# Side-chain edits in an antibody Fv designed against a DUF6538 domain

The target is a DUF6538 domain-containing protein from Bradyrhizobium.

Target sequence (residues cited without a prefix): MHTMPYLIKNPAGTWCVQRKVPEKLQAAVARILGGKKPTQVYLKKSLATKDRREATRRAPHALADIDRTALAWFLVR

Starting Fv (heavy chain H: and light chain L:, each numbered sequentially): VH: QVQLVQSGAEVKKPGSSVKVSCKASGGTFNTYLYSWVRQAPGQGLEWMGGIIPIFEAANYAQKFQGRVTITADESTSTAYMELSSLRSEDTAVYYCARARIGPPLRLGGFDVWGQGTLVTVSS VL: AIRMTQSPSSVSASVGDRVTITCRASQGIDDYLAWYQQKPGRAPKLLISTASTLQSGVPSRFSGGGSGRGFTLTISSLQLEDFATYYCQQHYTAGYTFGQGTKVEIK

Modelled complex:
Amino acid sequence: MHTMPYLIKNPAGTWCVQRKVPEKLQAAVARILGGKKPTQVYLKKSLATKDRREATRRAPHALADIDRTALAWFLVR
Amino acid sequence: QVQLVQSGAEVKKPGSSVKVSCKASGGTFNTYLYSWVRQAPGQGLEWMGGIIPIFEAANYAQKFQGRVTITADESTSTAYMELSSLRSEDTAVYYCARARIGPPLRLGGFDVWGQGTLVTVSS
Amino acid sequence: AIRMTQSPSSVSASVGDRVTITCRASQGIDDYLAWYQQKPGRAPKLLISTASTLQSGVPSRFSGGGSGRGFTLTISSLQLEDFATYYCQQHYTAGYTFGQGTKVEIK
Repeated sequence: MHTMPYLIKNPAGTWCVQRKVPEKLQAAVARILGGKKPTQVYLKKSLATKDRREATRRAPHALADIDRTALAWFLVR
Repeated sequence: QVQLVQSGAEVKKPGSSVKVSCKASGGTFNTYLYSWVRQAPGQGLEWMGGIIPIFEAANYAQKFQGRVTITADESTSTAYMELSSLRSEDTAVYYCARARIGPPLRLGGFDVWGQGTLVTVSS
Repeated sequence: AIRMTQSPSSVSASVGDRVTITCRASQGIDDYLAWYQQKPGRAPKLLISTASTLQSGVPSRFSGGGSGRGFTLTISSLQLEDFATYYCQQHYTAGYTFGQGTKVEIK
């Protein structure tokens, strides 16, 4: 099946984009975000729309936001 | 020069709700942890909850779970805290504060604070 | 939630004194410990983050130490402007709990 793996719908029917967190960092992200699970597998951003076509138009900018955040959070020296 | 400017003081009756705003200026909004911390007269600091706006990832202290809602609006760089079912013991100064998350996932302390919003709950 | 316990609750001191405040966490928090100063009617001010990292503009007479569960804030030579209440806070995990505070008063 051909899919757009970065594009998902949340339980409320709103489209989101997601990026996988590197495995070694998933526990640290969960600790900061305070989720119920011990690891956070994905960083997710709402596209604030239930319309798939509008979601597709918004996705590139939202993914760039996640990628900038990941660079700022994960860049190790 | 990052600033957090909060909405003005409020007087409320028991059983009502209050919504306090916190507008950020002078920096990136959506990648910081924005938190709400309250202080009752003569008492210590109490963390209520916080949000990372880019992910709408809110977390709440157990004491306030079910009564507090924290939201953020990226377009106006503003965080909000709403506390419902107010009681007289909710009389306090409510602060917003932010913390940086830097590499590798090192959360800092709250380096910028709002001026505080006095909320008085009385009949 | 991680409990943070400060001691002492208050200290009476004179200008020039060395003051040490301790903070204990109910579990290990690595070095994710902050110290704040608060004067009456004002918002708290971050002095130290990550146990020992002095914030910009904070006088060098302030220093922090410790890791794991036990931490200290030291003021090497107390000044008039240092009479305030001091709070520790864990910034390790969501819950971001404060200690109960230590009031530093003029003797």

All structures and binding effects described here are computed rather than measured.

(1) Consider H:I101A, in CDR-H3, where the isoleucine rests against the target's I32 and W73. The edit is predicted to hurt binding. The mutant has no reliable pose, but alanine is probably too short to cover these hydrophobic side chains.

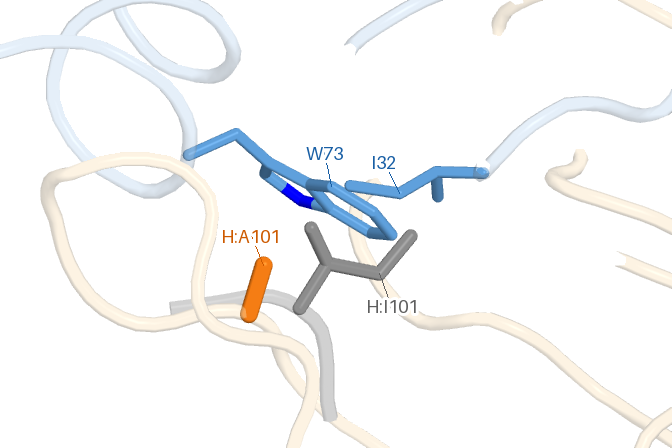
H:I101A near I32 and W73, with the old side chain gray, the new one orange and target residues blue. Dashes in these pictures mark polar contacts in a single prediction; the description keeps to bonds found in a majority of the models.

(2) H:E56Y/H:P104W/H:L105H replaces a glutamate grazing S46, a proline against V76, and a leucine lying among L25, A28, V29, I32, W73 and F74. With these edits, binding would probably be severely compromised. No dependable pose emerges. A polar histidine may suit that hydrophobic patch poorly, though the edits cannot be separated.

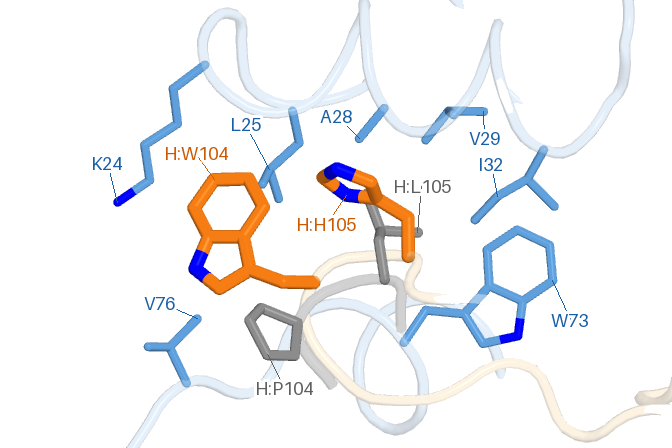
H:L105H and H:P104W laid onto the earlier pose, near L25, W73 and V76.

(3) H:I54Q/H:P103W alters a CDR-H2 contact with D65 and a CDR-H3 contact with L75. The pair is a predicted loss for binding. Its placement is uncertain; tryptophan may crowd the loop, but the glutamine could equally be responsible.

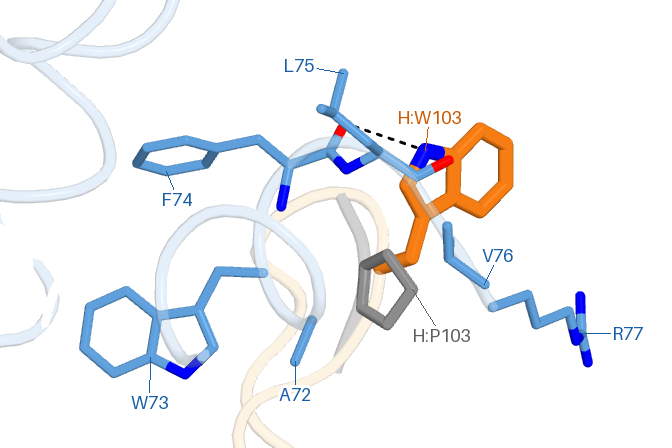
H:P103W near target residues A72 to R77.

(4) In H:G102S/H:L107V/L:Y32N, the glycine originally brushes A72 and W73, the leucine has no stable contact, and the tyrosine grazes R31. Set against the running best, the mutant is superior in predicted binding, and all three edits are carried forward. H:V107 now meets I32 and H:P103 gains A72 and W73, while H:S102 stays peripheral and L:N32 has no lasting contact. H:L105 loses I32 and H:F55 loses K44. A better-seated CDR-H3 may explain the gain, which belongs to no single edit.

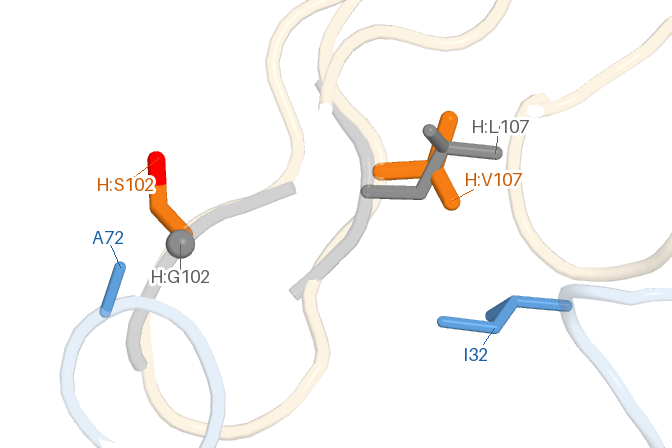
H:G102S and H:L107V with I32 and A72.

(5) H:S102T/H:L105R/L:Y96W changes the serine beside A72 and W73, the leucine in the hydrophobic patch, and a tyrosine hydrogen-bonded to the backbone of I32. The prediction is greatly reduced binding. No pose is trustworthy. Burying arginine's charge and removing the tyrosine hydroxyl are both plausible costs.

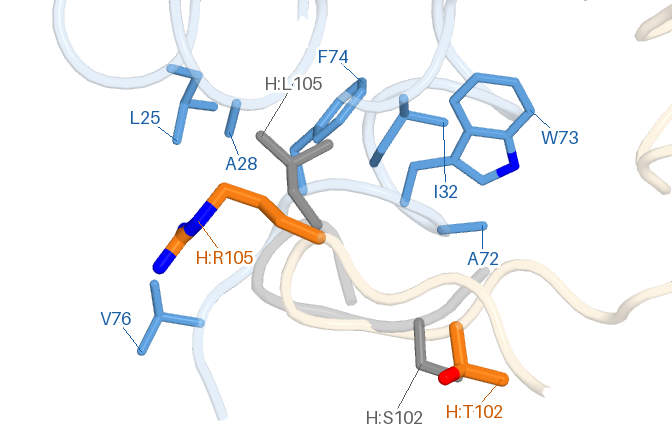
H:L105R and H:S102T near L25, A72 and W73.

(6) Consider H:L105M/L:G95K, where the leucine touches L25, A28, V29, W73 and F74 and the glycine makes no stable contact. The pair is predicted to help binding and joins the running best. Methionine trades L25 for I32 and keeps the backbone hydrogen bond to W73, while L:K95 has no steady partner. Elsewhere, H:F55 regains K44, H:P103 adds F74, H:I101 loses I32, and the H:N59 hydrogen bond moves from the backbone of G34 to that of L33. A flexible nonpolar chain may fit the patch better, although the lysine could contribute indirectly.

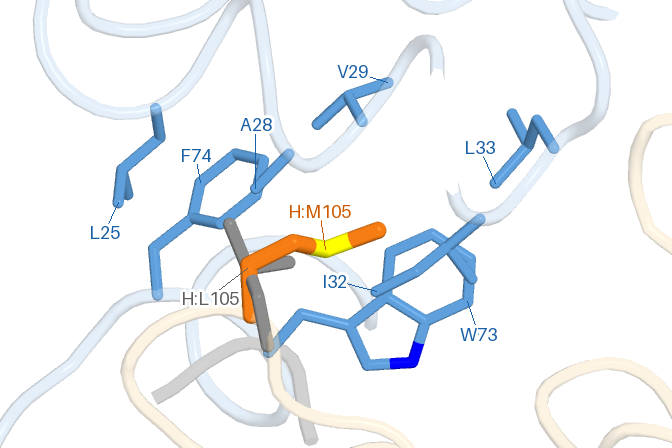
H:L105M among L25, A28, V29, I32, W73 and F74.

(7) H:P103N/H:M105A/H:V107E replaces the proline lying along A72 to V76, the methionine in the patch, and the valine on I32. Binding would probably be badly compromised. The mutant cannot be placed with confidence, plausibly because three nonpolar contacts become polar, shortened or charged at once.

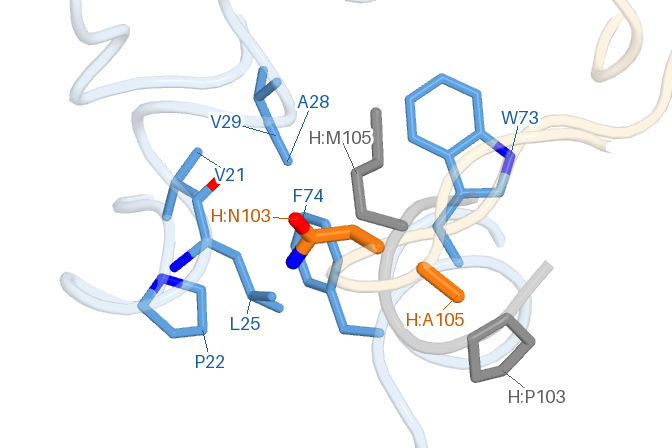
H:M105A and H:P103N laid onto the earlier pose, near L25, W73 and F74.

(8) H:I54F/H:A57E changes the CDR-H2 residues that touch D65 and L33, respectively. It is a large predicted loss. The phenylalanine reaches K45, D65, I66, T69 and W73, but neighbouring H:F55 loses K44 and T69, and H:E57 holds no contact. The new ring may displace its neighbour, and glutamate is probably a poor partner for L33.

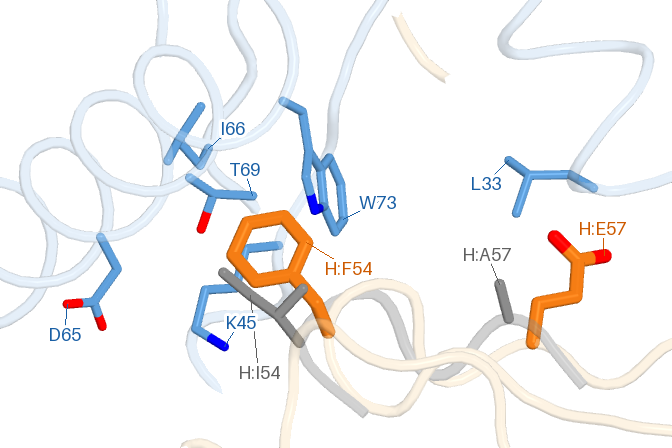
H:I54F and H:A57E with L33, K45, D65, T69 and W73.

(9) H:P103L/L:A94I alters the proline along A72 to V76 and a CDR-L3 alanine whose backbone bonds to that of R31. Against the running best, modelled binding is far inferior. No reliable pose is found; either larger side chain might obstruct a close approach of the backbones.

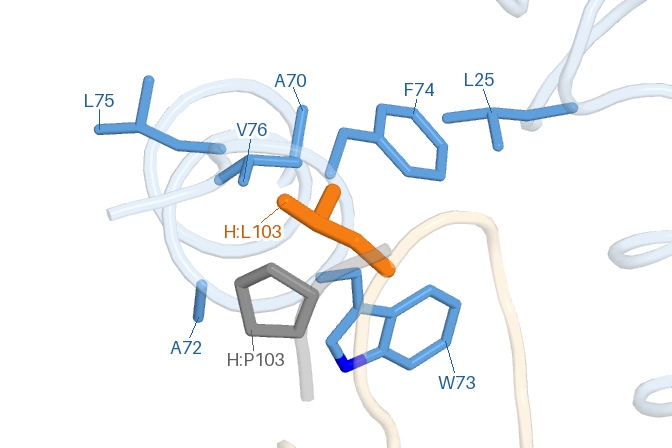
H:P103L laid onto the earlier pose, near A72 to V76.

(10) L:Y92N replaces a tyrosine that lies against R31 and hydrogen-bonds to it through the backbone. The prediction is reduced binding. The bond survives but the packing disappears, and although H:I101 regains I32, the ring's contact with arginine appears to matter.

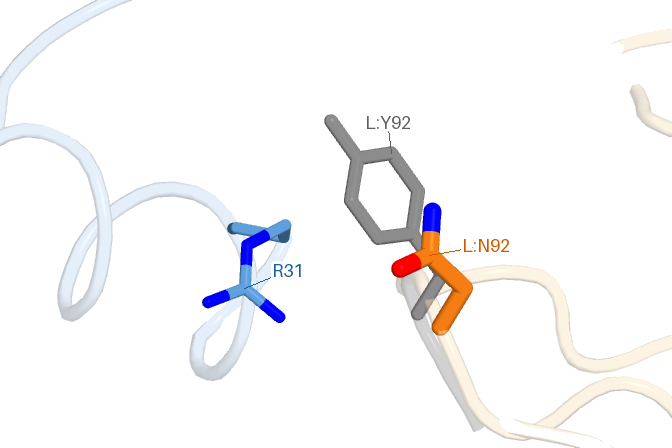
L:Y92N beside R31.

(11) Consider L:Y96R, at a tyrosine that by now only grazes I32. It is predicted to hurt binding. Arginine finds no stable contact. So faint a lost contact explains little, though a charge near I32 may be unfavorable.

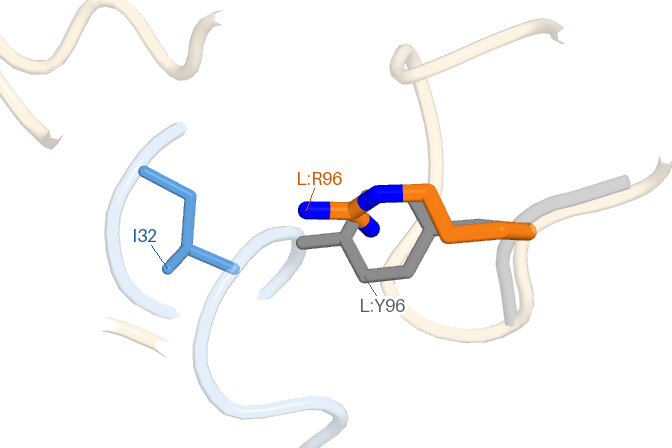
L:Y96R beside I32.

(12) H:A57K replaces the alanine resting on L33. Binding would probably be greatly compromised. Lysine only skims L33 and G34. Since it acts alone, the result suggests that this site suits a small nonpolar residue over a long charged one, consistent with mutant 8.

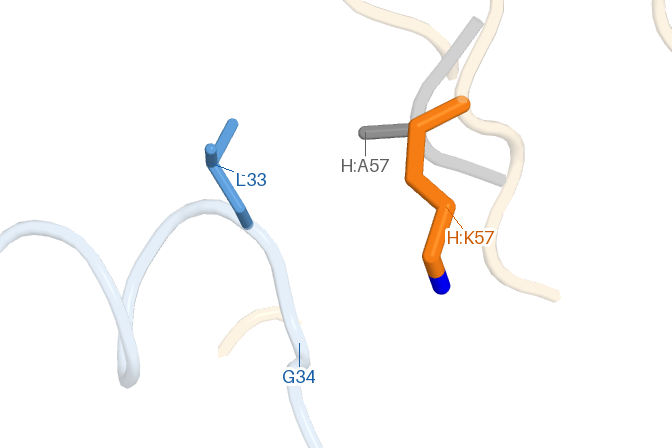
H:A57K with L33 and G34.

(13) H:T31D/H:N59K changes a CDR-H1 threonine against T69 and the asparagine bonded to the backbone of L33. The pair is a large predicted loss. With no dependable pose, the cause is unclear, but either new charge could disrupt a neutral contact.

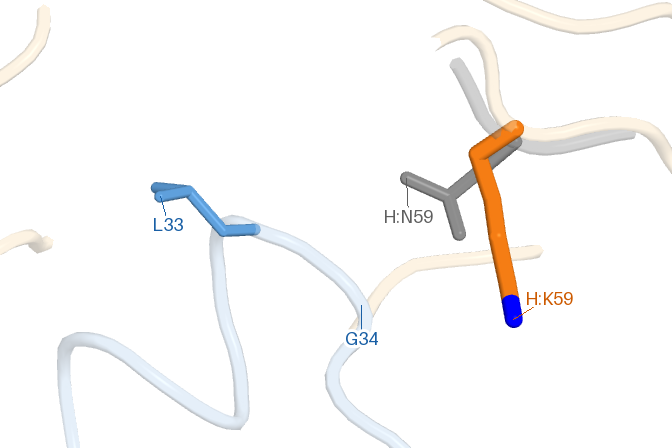
H:N59K laid onto the earlier pose, near L33 and G34.

(14) H:S102A/L:Y92F removes hydroxyls from the serine skimming A72 and W73 and from the tyrosine on R31. Predicted binding is about the same as that of the running best, which is retained. Both positions keep their contacts, while H:E74 comes near the like-charged D65. Together with mutant 10, this suggests that the ring at L:92 matters more than its hydroxyl.

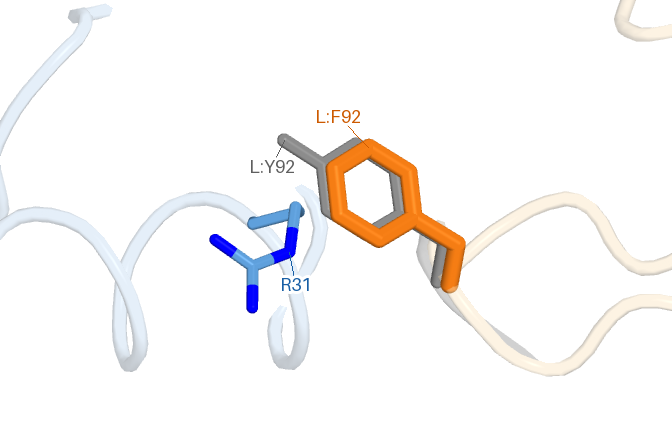
L:Y92F beside R31.

(15) H:A57F/H:P103F puts aromatic rings in place of the alanine on L33 and the proline along A72 to V76. The prediction is greatly reduced binding. The Fv adopts a different pose, with H:F57 on W73 and H:F103 against L33, L43 and K44. The original arrangement probably lacks room for one or both rings.

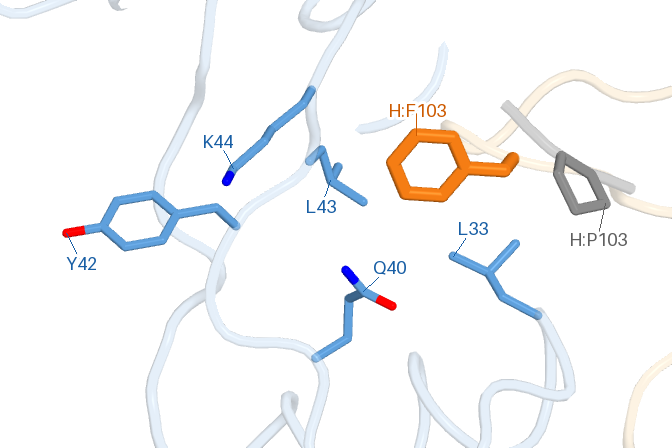
H:P103F near L33, L43 and K44, with the old binder laid onto the new pose.

(16) Consider H:P103A, alone at the proline along A72 to V76. It is predicted to help binding and is carried forward. Alanine packs against F74, L75 and V76 and forms backbone hydrogen bonds with A72 and W73. Unlike proline, it has an amide hydrogen to donate. The larger residues tried here have one too, so small size probably also matters, though each came with other edits.

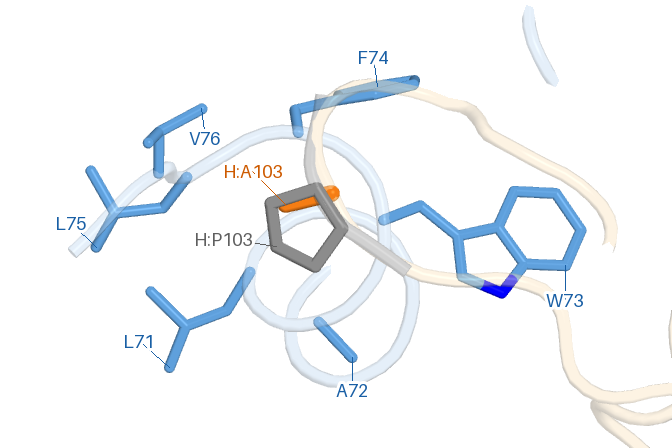
H:P103A with target residues L71 to V76.

The best design overall is mutant 16, which carries H:G102S/H:P103A/H:L105M/H:L107V/L:Y32N/L:G95K. Its modelled interface is confident, and its predicted binding is far better than that of the starting Fv.

Final sequence: VH: QVQLVQSGAEVKKPGSSVKVSCKASGGTFNTYLYSWVRQAPGQGLEWMGGIIPIFEAANYAQKFQGRVTITADESTSTAYMELSSLRSEDTAVYYCARARISAPMRVGGFDVWGQGTLVTVSS VL: AIRMTQSPSSVSASVGDRVTITCRASQGIDDNLAWYQQKPGRAPKLLISTASTLQSGVPSRFSGGGSGRGFTLTISSLQLEDFATYYCQQHYTAKYTFGQGTKVEIK

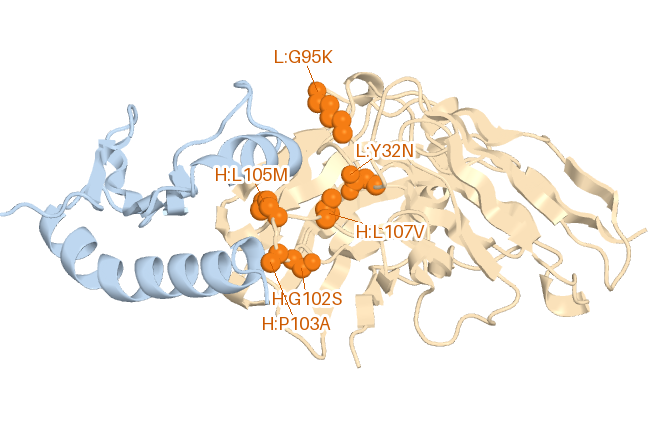
The final complex, with the target pale blue, the binder pale orange and side chains that differ from the start as orange spheres.

The predictions favor a CDR-H3 that covers the target's hydrophobic surface around I32 and W73 while pairing with the backbone of A72 and W73. This calls for a small residue with a free amide hydrogen at H:103, a sizeable aliphatic one at H:101, and nonpolar side chains such as methionine at H:105 and valine at H:107.

In CDR-H2, the favored design keeps H:I52 and H:F55 against W73, a small H:A57 on L33, and H:N59 bonded to the L33 backbone, with framework H:E74 forming a salt bridge to K45. CDR-L3 holds R31 through an aromatic ring at L:92 and backbone bonds from L:92 and L:94.

The predictions disfavor lysine at H:57, arginine at L:96, alanine at H:101 and asparagine at L:92. On the weaker evidence of combined edits, they also disfavor bulk at H:57 or H:103, and polar or shortened side chains in the hydrophobic patch.